Mutations in a nanobody modelled against the ferric uptake regulation protein of Saezia sanguinis

Target sequence: MEQKRSTKQRTAMLAVLQDAKRPLTPQEVLMLAQQDVPALGIATVYRNLKVLIEEGSIRMVELPGEAARYEAIHHEHDDHHHHFLCTQCTRAFDVHGCAEDFASLLPPGFKVKSHEITLYGLCADCVKAEKKKKH

Starting nanobody (VHH), numbered sequentially along the chain rather than by an antibody scheme: QVQLVETGGGLVQAGGSLRLSCAASGNTYRMLLAGWFRQAPGKQRELVAAIDYFGYTKYADSVKGRFTISRDNTKGSVYLQMNSLKPEDTAVYYCAAVFSRPGQDAAEYWGRGTQVTVSS

Predicted structure:
Amino acid sequence: MEQKRSTKQRTAMLAVLQDAKRPLTPQEVLMLAQQDVPALGIATVYRNLKVLIEEGSIRMVELPGEAARYEAIHHEHDDHHHHFLCTQCTRAFDVHGCAEDFASLLPPGFKVKSHEITLYGLCADCVKAEKKKKH
Amino acid sequence: QVQLVETGGGLVQAGGSLRLSCAASGNTYRMLLAGWFRQAPGKQRELVAAIDYFGYTKYADSVKGRFTISRDNTKGSVYLQMNSLKPEDTAVYYCAAVFSRPGQDAAEYWGRGTQVTVSS
């Protein structure tokens, strides 16, 4: 009973993370997974996130001074994974498109099999707020 | 502390429309995810629709094509346009949202709910 419930909860959580277009907080995972598992609790979310990380199905995304976020590992699409993480407001942005020729940045003879780009900085709203403070 | 307040509920005839609004106030930061849940008498609360800050949406099968969720990031507001309403849509509708907090875990908040009644 308990093992079957945990597997069902973990499957719902993984589906939520696989459908997401960005890293999610545990509370976001909870809210979205409650569609399939209405009685899901936050403690169970944390426990299953740990299991999913150990299985290699998801990864943790950290920002300095911020609570961790989580995203699914999409093996068939991992070579084009881009994020912008705002270090001020903690919003994450999924960035589509990529630089097409990473080979030109490498020594001759290197072959790029995949890449992942995460940018850290300030989103447009936070840039505006910083300009107000500095004046 | 964030407060969510729903408006726009009421009585409507089957086939009619309503628009629910949810306003966030207080020490808000960034609304990462917002959604509408509903609970009919004697039933479990269910997710109706959700929207993230990129505008990606998710809907319960029972409302697809009839309901539209939207958000205004400038005002911190969330909306649910409900068209082609059915008596089965009668429920208390709750706004829920997850906000980021600097240096802390994100936090989930719930509104008090607004009654929607669809008469035949």
């Amino acid at each position: 009973m308990e093992q079957k419930r945990s597997t069902k909860q973990r499957t719902a959580m993984l589906a939520v993370l696989q459908d997401a277009k960005r890293p999610l907080t545990p509370q976001e995972v909870l809210m979205l997974a409650q569609q399939d598992v209405p009685a899901l609790g936050i403690a169970t979310v944390y426990r299953n996130l740990k299991v999913l990380i150990e299985e290699g199905s998801i990864r943790m995304v950290e920002l300095p001074g911020e609570a961790a976020r989580y995203e699914a590992i999409h093996h068939e699409h991992d070579d084009h994974h881009h994020h912008f993480l705002c270090t001020q407001c903690t919003r994450a942005f999924d960035v589509h498109g990529c630089a097409e020729d990473f080979a030109s940045l490498l020594p001759p003879g290197f072959k790029v099999k995949s890449h992942e780009i995460t940018l850290y900085g300030l989103c447009a709203d936070c840039v505006k707020a910083e300009k107000k403070k500095k004046h | 502390q964030v407060q969510l307040v729903e408006t726009g509920g009421g009585l409507v005839q089957a086939g009619g429309s309503l628009r629910l609004s949810c306003a966030a106030s207080g020490n808000t930061y960034r609304m990462l995810l917002a959604g509408w849940f509903r609970q009919a008498p004697g039933k479990q609360r269910e997710l109706v629709a959700a929207i993230d800050y990129f505008g990606y949406t998710k809907y319960a099968d029972s409302v697809k094509g009839r309901f539209t969720i939207s958000r205004d990031n400038t005002k911190g507001s969330v909306y649910l346009q409900m068209n082609s309403l059915k008596p089965e849509d009668t429920a208390v509708y709750y706004c829920a949202a997850v906000f980021s907090r600097p240096g802390q875990d994100a936090a989930e908040y719930w509104g008090r709910g607004t009654q929607v009644t669809v008469s035949s």

All structures and binding outcomes described here are computed predictions, not measurements.

1. The first candidate carried L33->G in the binder's CDR1, and the predicted outcome for engagement of the target was a loss. Glycine removes a hydrophobic side chain and loosens the backbone. Neither this candidate nor the starting design could be placed reliably on the target, so no contact accounted for the difference. The starting design remained the baseline, the best design so far.

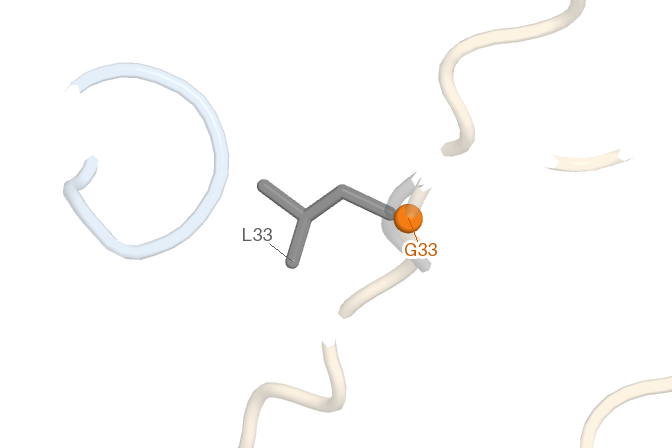
L33->G, with the old binder laid onto the new pose and no target residue near enough to draw; close-ups show the old side chain in gray, the new one in orange and target residues in blue. These views use one predicted model apiece and draw its polar contacts as dashes; only those that persist from model to model count as bonds in the text.

2. The CDR1 pair L32->K + A34->F was unfavorable for predicted binding. It exchanged a hydrophobic side chain for a positively charged one, and a methyl group for an aromatic ring. The binding geometry stayed uncertain, and the effects of the two mutations could not be separated. Both were discarded.

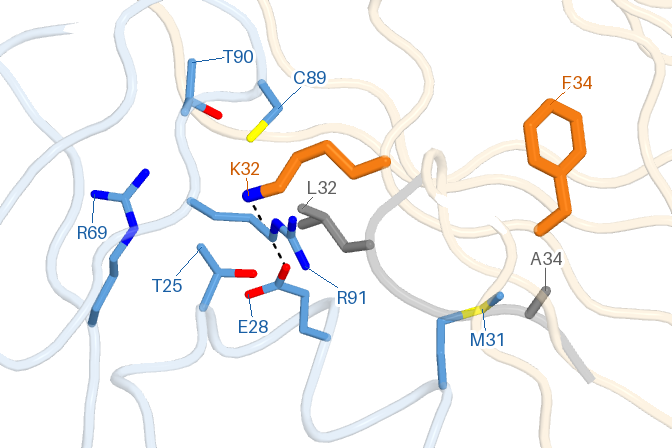
L32->K + A34->F, with target residues including T25, E28, M31 and R91.

3. The candidate R30->Q + V98->Y showed a loss in predicted affinity. It removed a positive charge from CDR1 and put a much larger side chain near the start of CDR3. With no dependable model of the complex, the cause remained open, and the baseline was kept.

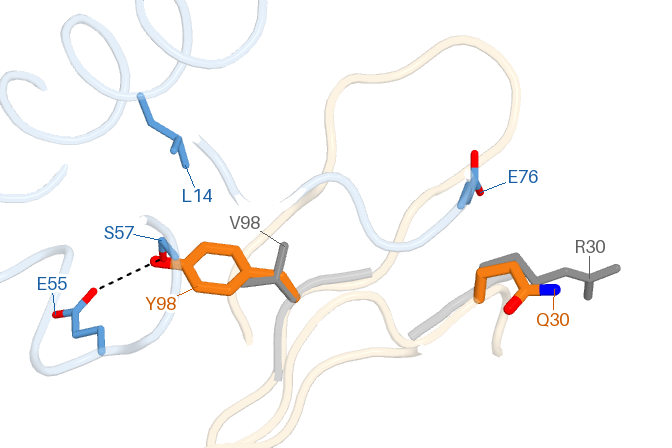
R30->Q + V98->Y, with the old binder laid onto the new pose and target L14, E55, S57 and E76 drawn.

4. L33->Y, when placed in the baseline, appeared unfavorable to modelled binding. Both a smaller and a larger residue had now fared worse than leucine at this CDR1 position. That suggested a preference for a medium-sized aliphatic side chain, although the placement was too uncertain to show why. Leucine was retained.

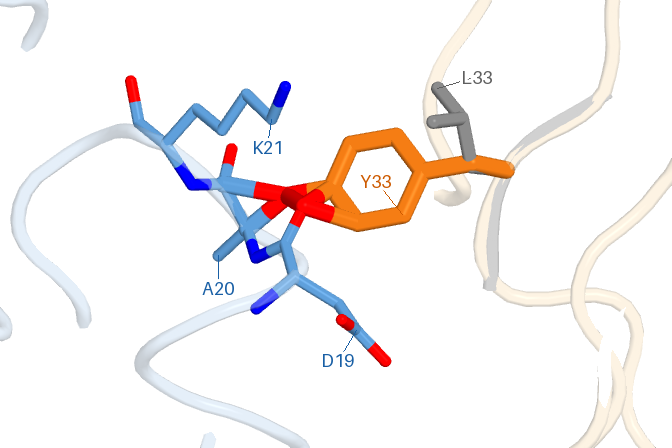
L33->Y, with the old binder laid onto the new pose and target D19, A20 and K21 drawn.

5. With V98->N in CDR3, the predicted affinity of the binder for the target fell. Asparagine is close to valine in size but polar, so the loss may have reflected a need for hydrophobic character. There was no trustworthy interface against which to check this, and valine was kept.

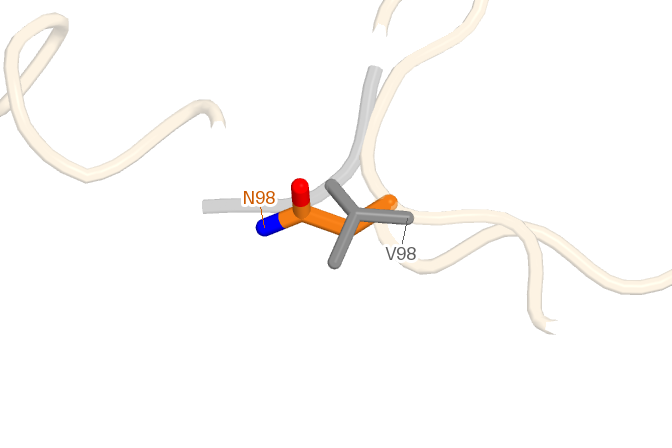
V98->N, with the old binder laid onto the new pose and no target residue near enough to draw.

6. Where Y53->R was made in CDR2, the binder's computed affinity slipped. A flexible, positively charged side chain replaced an aromatic one, and the binder still found no well-defined position on the target. Contacts therefore offered no explanation, and the starting design remained the baseline.

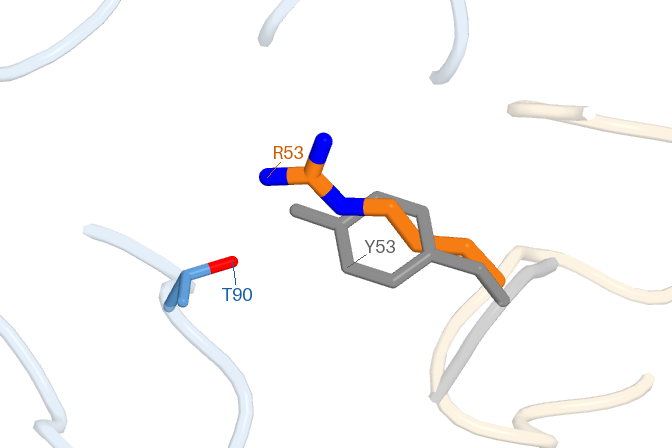
Y53->R, with the old binder laid onto the new pose and target T90 drawn.

7. The predicted outcome of L33->Y + K58->E for engagement of the target was a loss. The candidate combined the CDR1 tyrosine, already unfavorable alone, with a charge reversal in CDR2. The complex remained poorly defined, and the separate effect of K58->E was unknown. Neither mutation was carried forward.

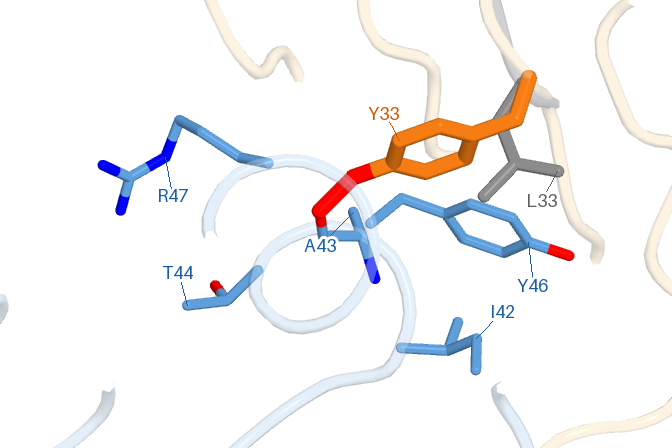
L33->Y from this pair, with the old binder laid onto the new pose and target I42, A43, T44, Y46 and R47 drawn.

8. R30->G in CDR1 was strongly favorable for predicted binding. The binder now took up a well-defined position, in which its G30 only grazed target C89 and R91. So slight a contact could not itself explain the gain. Removing a long, positive side chain near target R91, or freeing the CDR1 backbone, may have helped the binder settle in this sequence context. The candidate became the baseline.

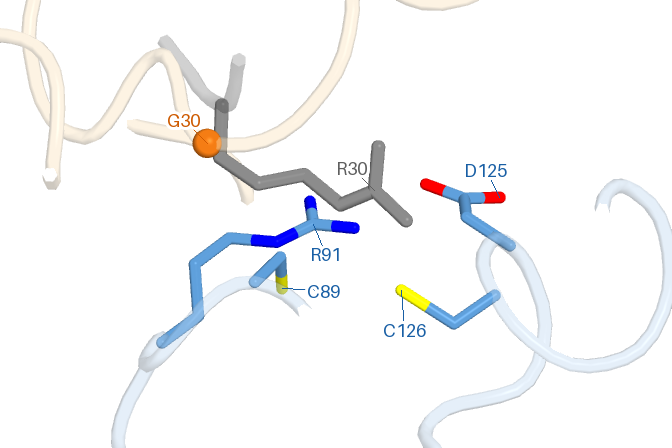
R30->G, with target C89, R91, D125 and C126.

9. The candidate E108->R, in CDR3, showed a gain in predicted affinity. The glutamate had rested against target M31, whereas the arginine lay against both L30 and M31 and formed a hydrogen bond with Q34 on the same target helix. Arginine plausibly suited this surface because its aliphatic stem can cover hydrophobic residues while its tip reaches a polar partner. Binder L47 and A96 also came into contact with target M31, while binder A106 lost its contact with target Q27. R108 joined G30 in the baseline.

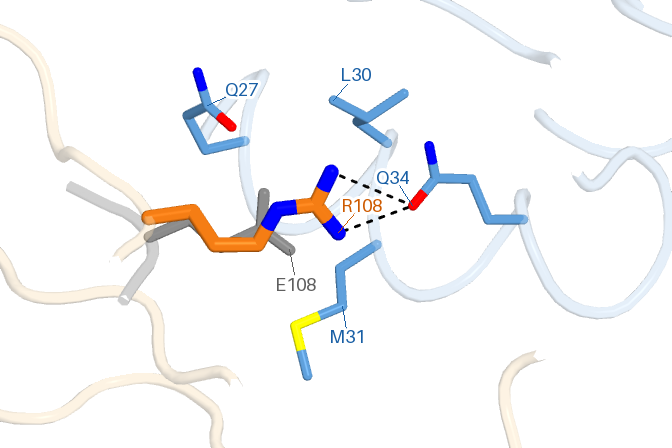
E108->R, with target Q27, L30, M31 and Q34.

10. It seemed that A34->D + R108->M, in CDR1 and CDR3, was inconsequential for predicted binding. Binder residue 34 only brushed target M31, whether alanine or aspartate. The methionine at 108 lay against target Q27 and M31, giving up the contact with L30 and the hydrogen bond to Q34. Binder A96 also left target M31. Against these losses, binder F37 met target Q34, binder Y56 met target K21, and the backbone of binder G103 hydrogen-bonded to target E66. A like-charge approach between binder R71 and target R91 also disappeared. These changes may have offset one another, and the baseline was kept.

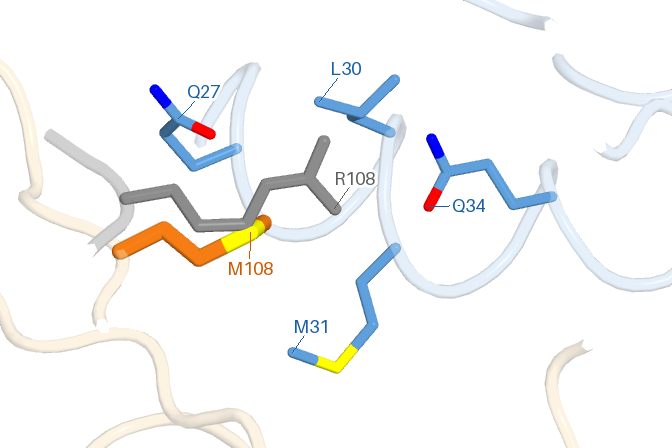
R108->M from this pair, with target Q27, L30, M31 and Q34.

11. With L33->E + Y56->R, in CDR1 and CDR2, predicted affinity fell sharply. The binder no longer had a reliable placement. In the baseline, its L33 had nestled against E28, M31 and L32 of the target helix, while its Y56 had only skimmed target D19. A carboxylate beside target E28 and two hydrophobic residues was the likelier cause, in keeping with the earlier losses on replacing L33, but Y56->R was not tested alone. Both mutations were discarded.

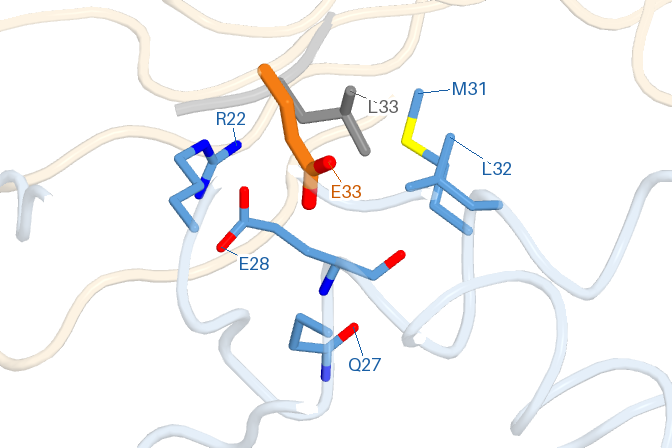
L33->E from this pair, with the variant laid onto the earlier design's pose and target R22, Q27, E28, M31 and L32 drawn.

12. Where Y59->L was made in CDR2, the binder's computed affinity was essentially preserved. The tyrosine had formed a backbone hydrogen bond with target Q35, whereas the leucine made only marginal contact there. A hydrogen bond from binder S100 to the backbone of target C89 was also lost. Neither bond appeared to be decisive, and the baseline was unchanged.

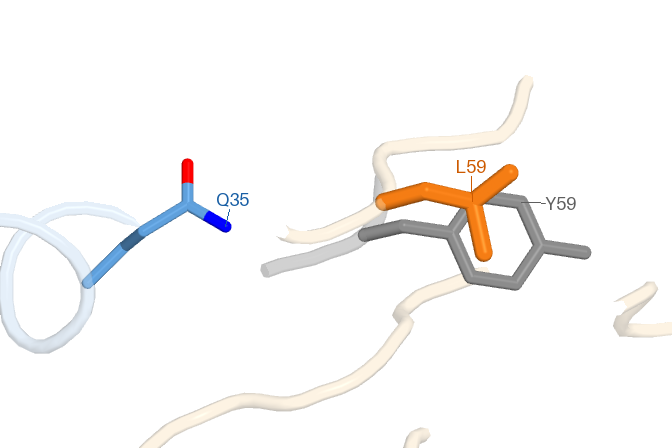
Y59->L, with target Q35.

13. The predicted outcome of Y53->H, in CDR2, was no appreciable change in engagement of the target. The tyrosine had lain against target R91, F93 and D125 and hydrogen-bonded to D125. The smaller histidine sat against target R22 and R91 instead, and a backbone hydrogen bond between binder M31 and target R91 disappeared. The tyrosine's reach to F93 and D125 thus seemed dispensable, perhaps because contact with R22 made up for it. The mutation was not adopted.

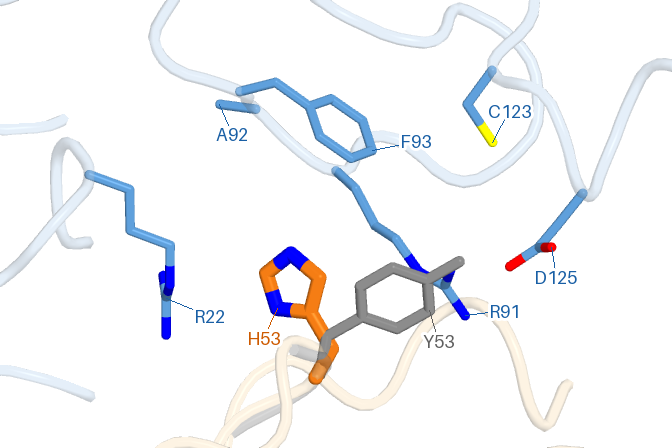
Y53->H, with target residues including R22, R91, F93 and D125.

14. G103->Y in CDR3 had little or no effect on predicted binding. The glycine had been in glancing contact with target G65 and E66, and the tyrosine only brushed G65, so the added ring found no substantial surface to cover. Elsewhere, binder Y56 gained contact with target K21, and binder M31 lost its backbone hydrogen bond to target R91. The position appeared peripheral, and glycine was kept.

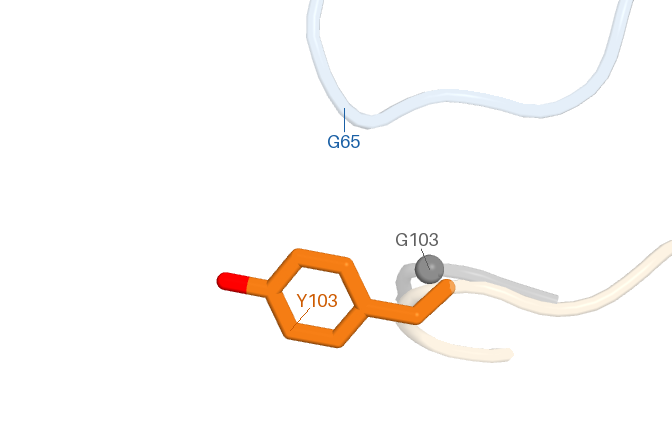
G103->Y, with target G65.

15. The CDR2 candidate Y59->D was about level with the baseline in predicted affinity. Aspartate kept the backbone hydrogen bond to target Q35, and binder Y56 again came to rest against target K21. Aromatic, aliphatic and acidic residues had now performed alike at binder position 59, suggesting that its side chain contributed little. The baseline was retained.

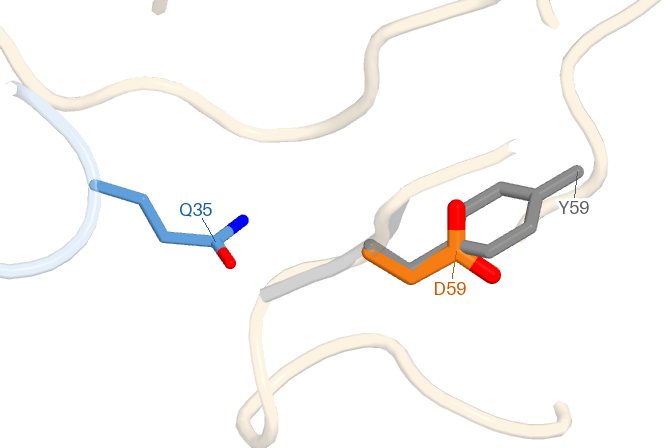
Y59->D, with target Q35.

16. The CDR2 pair Y53->I + F54->N, when placed in the baseline, appeared favorable to modelled binding. The isoleucine lay against target R22 and R91, giving up the tyrosine's contact with F93 and its contact and hydrogen bond with D125. At binder position 54, the phenylalanine had pressed against target R22 and F93, which the asparagine only grazed. Binder M31 lost its backbone hydrogen bond to target R91, binder L47 left target M31, and the like-charge approach of binder R71 to target R91 disappeared.

A less bulky CDR2 may have fitted better beside the target arginines, with isoleucine covering their aliphatic stems. However, histidine had reached the same residues without a gain, and the R71 approach had also vanished in candidate 10 without one. The contacts therefore did not fully explain the result, and neither mutation could be credited alone. Both were carried forward.

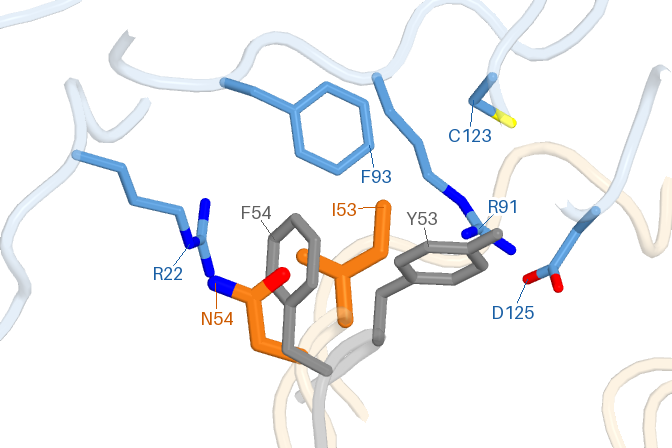
Y53->I + F54->N, with target R22, R91, F93, C123 and D125.

17. With L32->N in CDR1, the binder's predicted affinity stayed about where it was. The leucine's contact with target E28 gave way to a backbone hydrogen bond with target R22. Binder P102 gained contact with target T90, while binder D105 lost its hydrogen bond to target Y46. The exchange appeared roughly even, so position 32 seemed more tolerant than its neighbor L33. The baseline was kept.

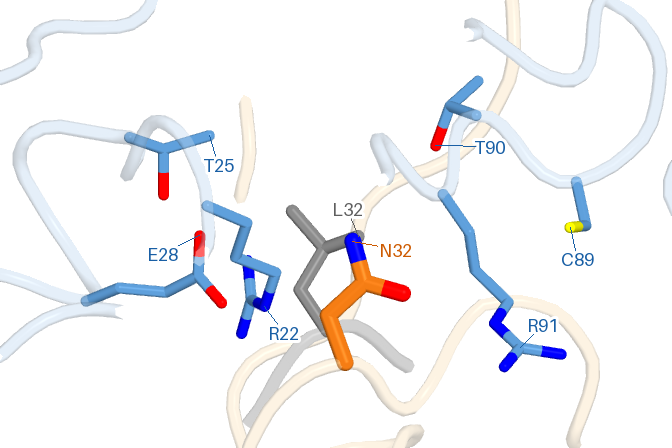
L32->N, with target residues including R22, T25, E28 and T90.

18. Where G30->R restored the original CDR1 residue, computed affinity was largely preserved. The glycine had scarcely reached target C89, whereas the arginine lay against it and hydrogen-bonded to target T90 and the backbone of target Q88. Binder Y29 also gained contact with target D125. These additions brought no clear benefit, but they showed that the modelled interface could accommodate arginine. The large gain from R30->G had evidently depended on the rest of the sequence, which had since changed at positions 53, 54 and 108. Glycine was retained.

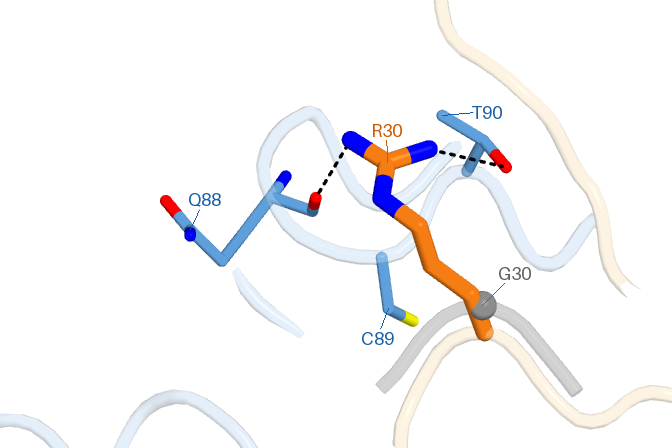
G30->R, with target Q88, C89 and T90.

The best design overall was candidate 16, which carried R30->G + Y53->I + F54->N + E108->R. Its predicted binding was far better than that of the starting design, and its interface was modelled with confidence.

Final sequence: QVQLVETGGGLVQAGGSLRLSCAASGNTYGMLLAGWFRQAPGKQRELVAAIDINGYTKYADSVKGRFTISRDNTKGSVYLQMNSLKPEDTAVYYCAAVFSRPGQDAARYWGRGTQVTVSS

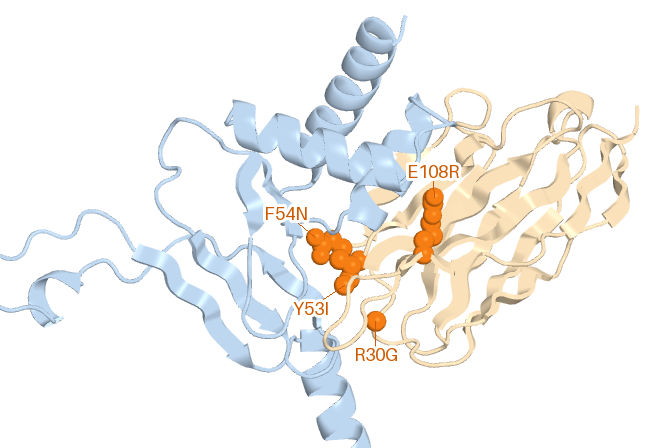
The whole final complex, with the target in pale blue, the binder in pale orange and the side chains that differ from the start as orange spheres.

The predictions favored a binder that covered the target helix from Q27 to Q35, with hydrophobic side chains gathered around target M31. Binder L33 lay against target E28, M31 and L32, framework F37 and CDR3 A96 also met M31, and binder V98 covered target Q27 and E28. Position 108 was well served by a long side chain, with arginine spanning target L30 and M31 and bonding to Q34, although a methionine-containing pair did about as well. Target Q35 was held by binder L47, K58 and the backbone of Y59, and K58 also hydrogen-bonded to the backbone of target L32.

Beside the helix, the favored CDR2 had an acidic D52 forming a salt bridge with target R22, an aliphatic I53 against target R22 and R91, and a small polar N54 in place of an aromatic ring. Further contacts joined binder Y29, S100, D105 and A106 to target C89, T90, Y46 and T25, respectively, though none of these binder positions was mutated.

The predictions argued most consistently against replacing L33: every candidate that did so fared worse, including a sharp loss for the pair that placed glutamate there. Weaker evidence, from poorly defined complexes, argued against asparagine at 98 and arginine at 53. Glutamate at 108 was less favorable than arginine. The substitutions tried at binder positions 32, 59 and 103 in the well-defined complex offered no advantage, and glycine at 30 helped greatly at first but was interchangeable with arginine in the final design.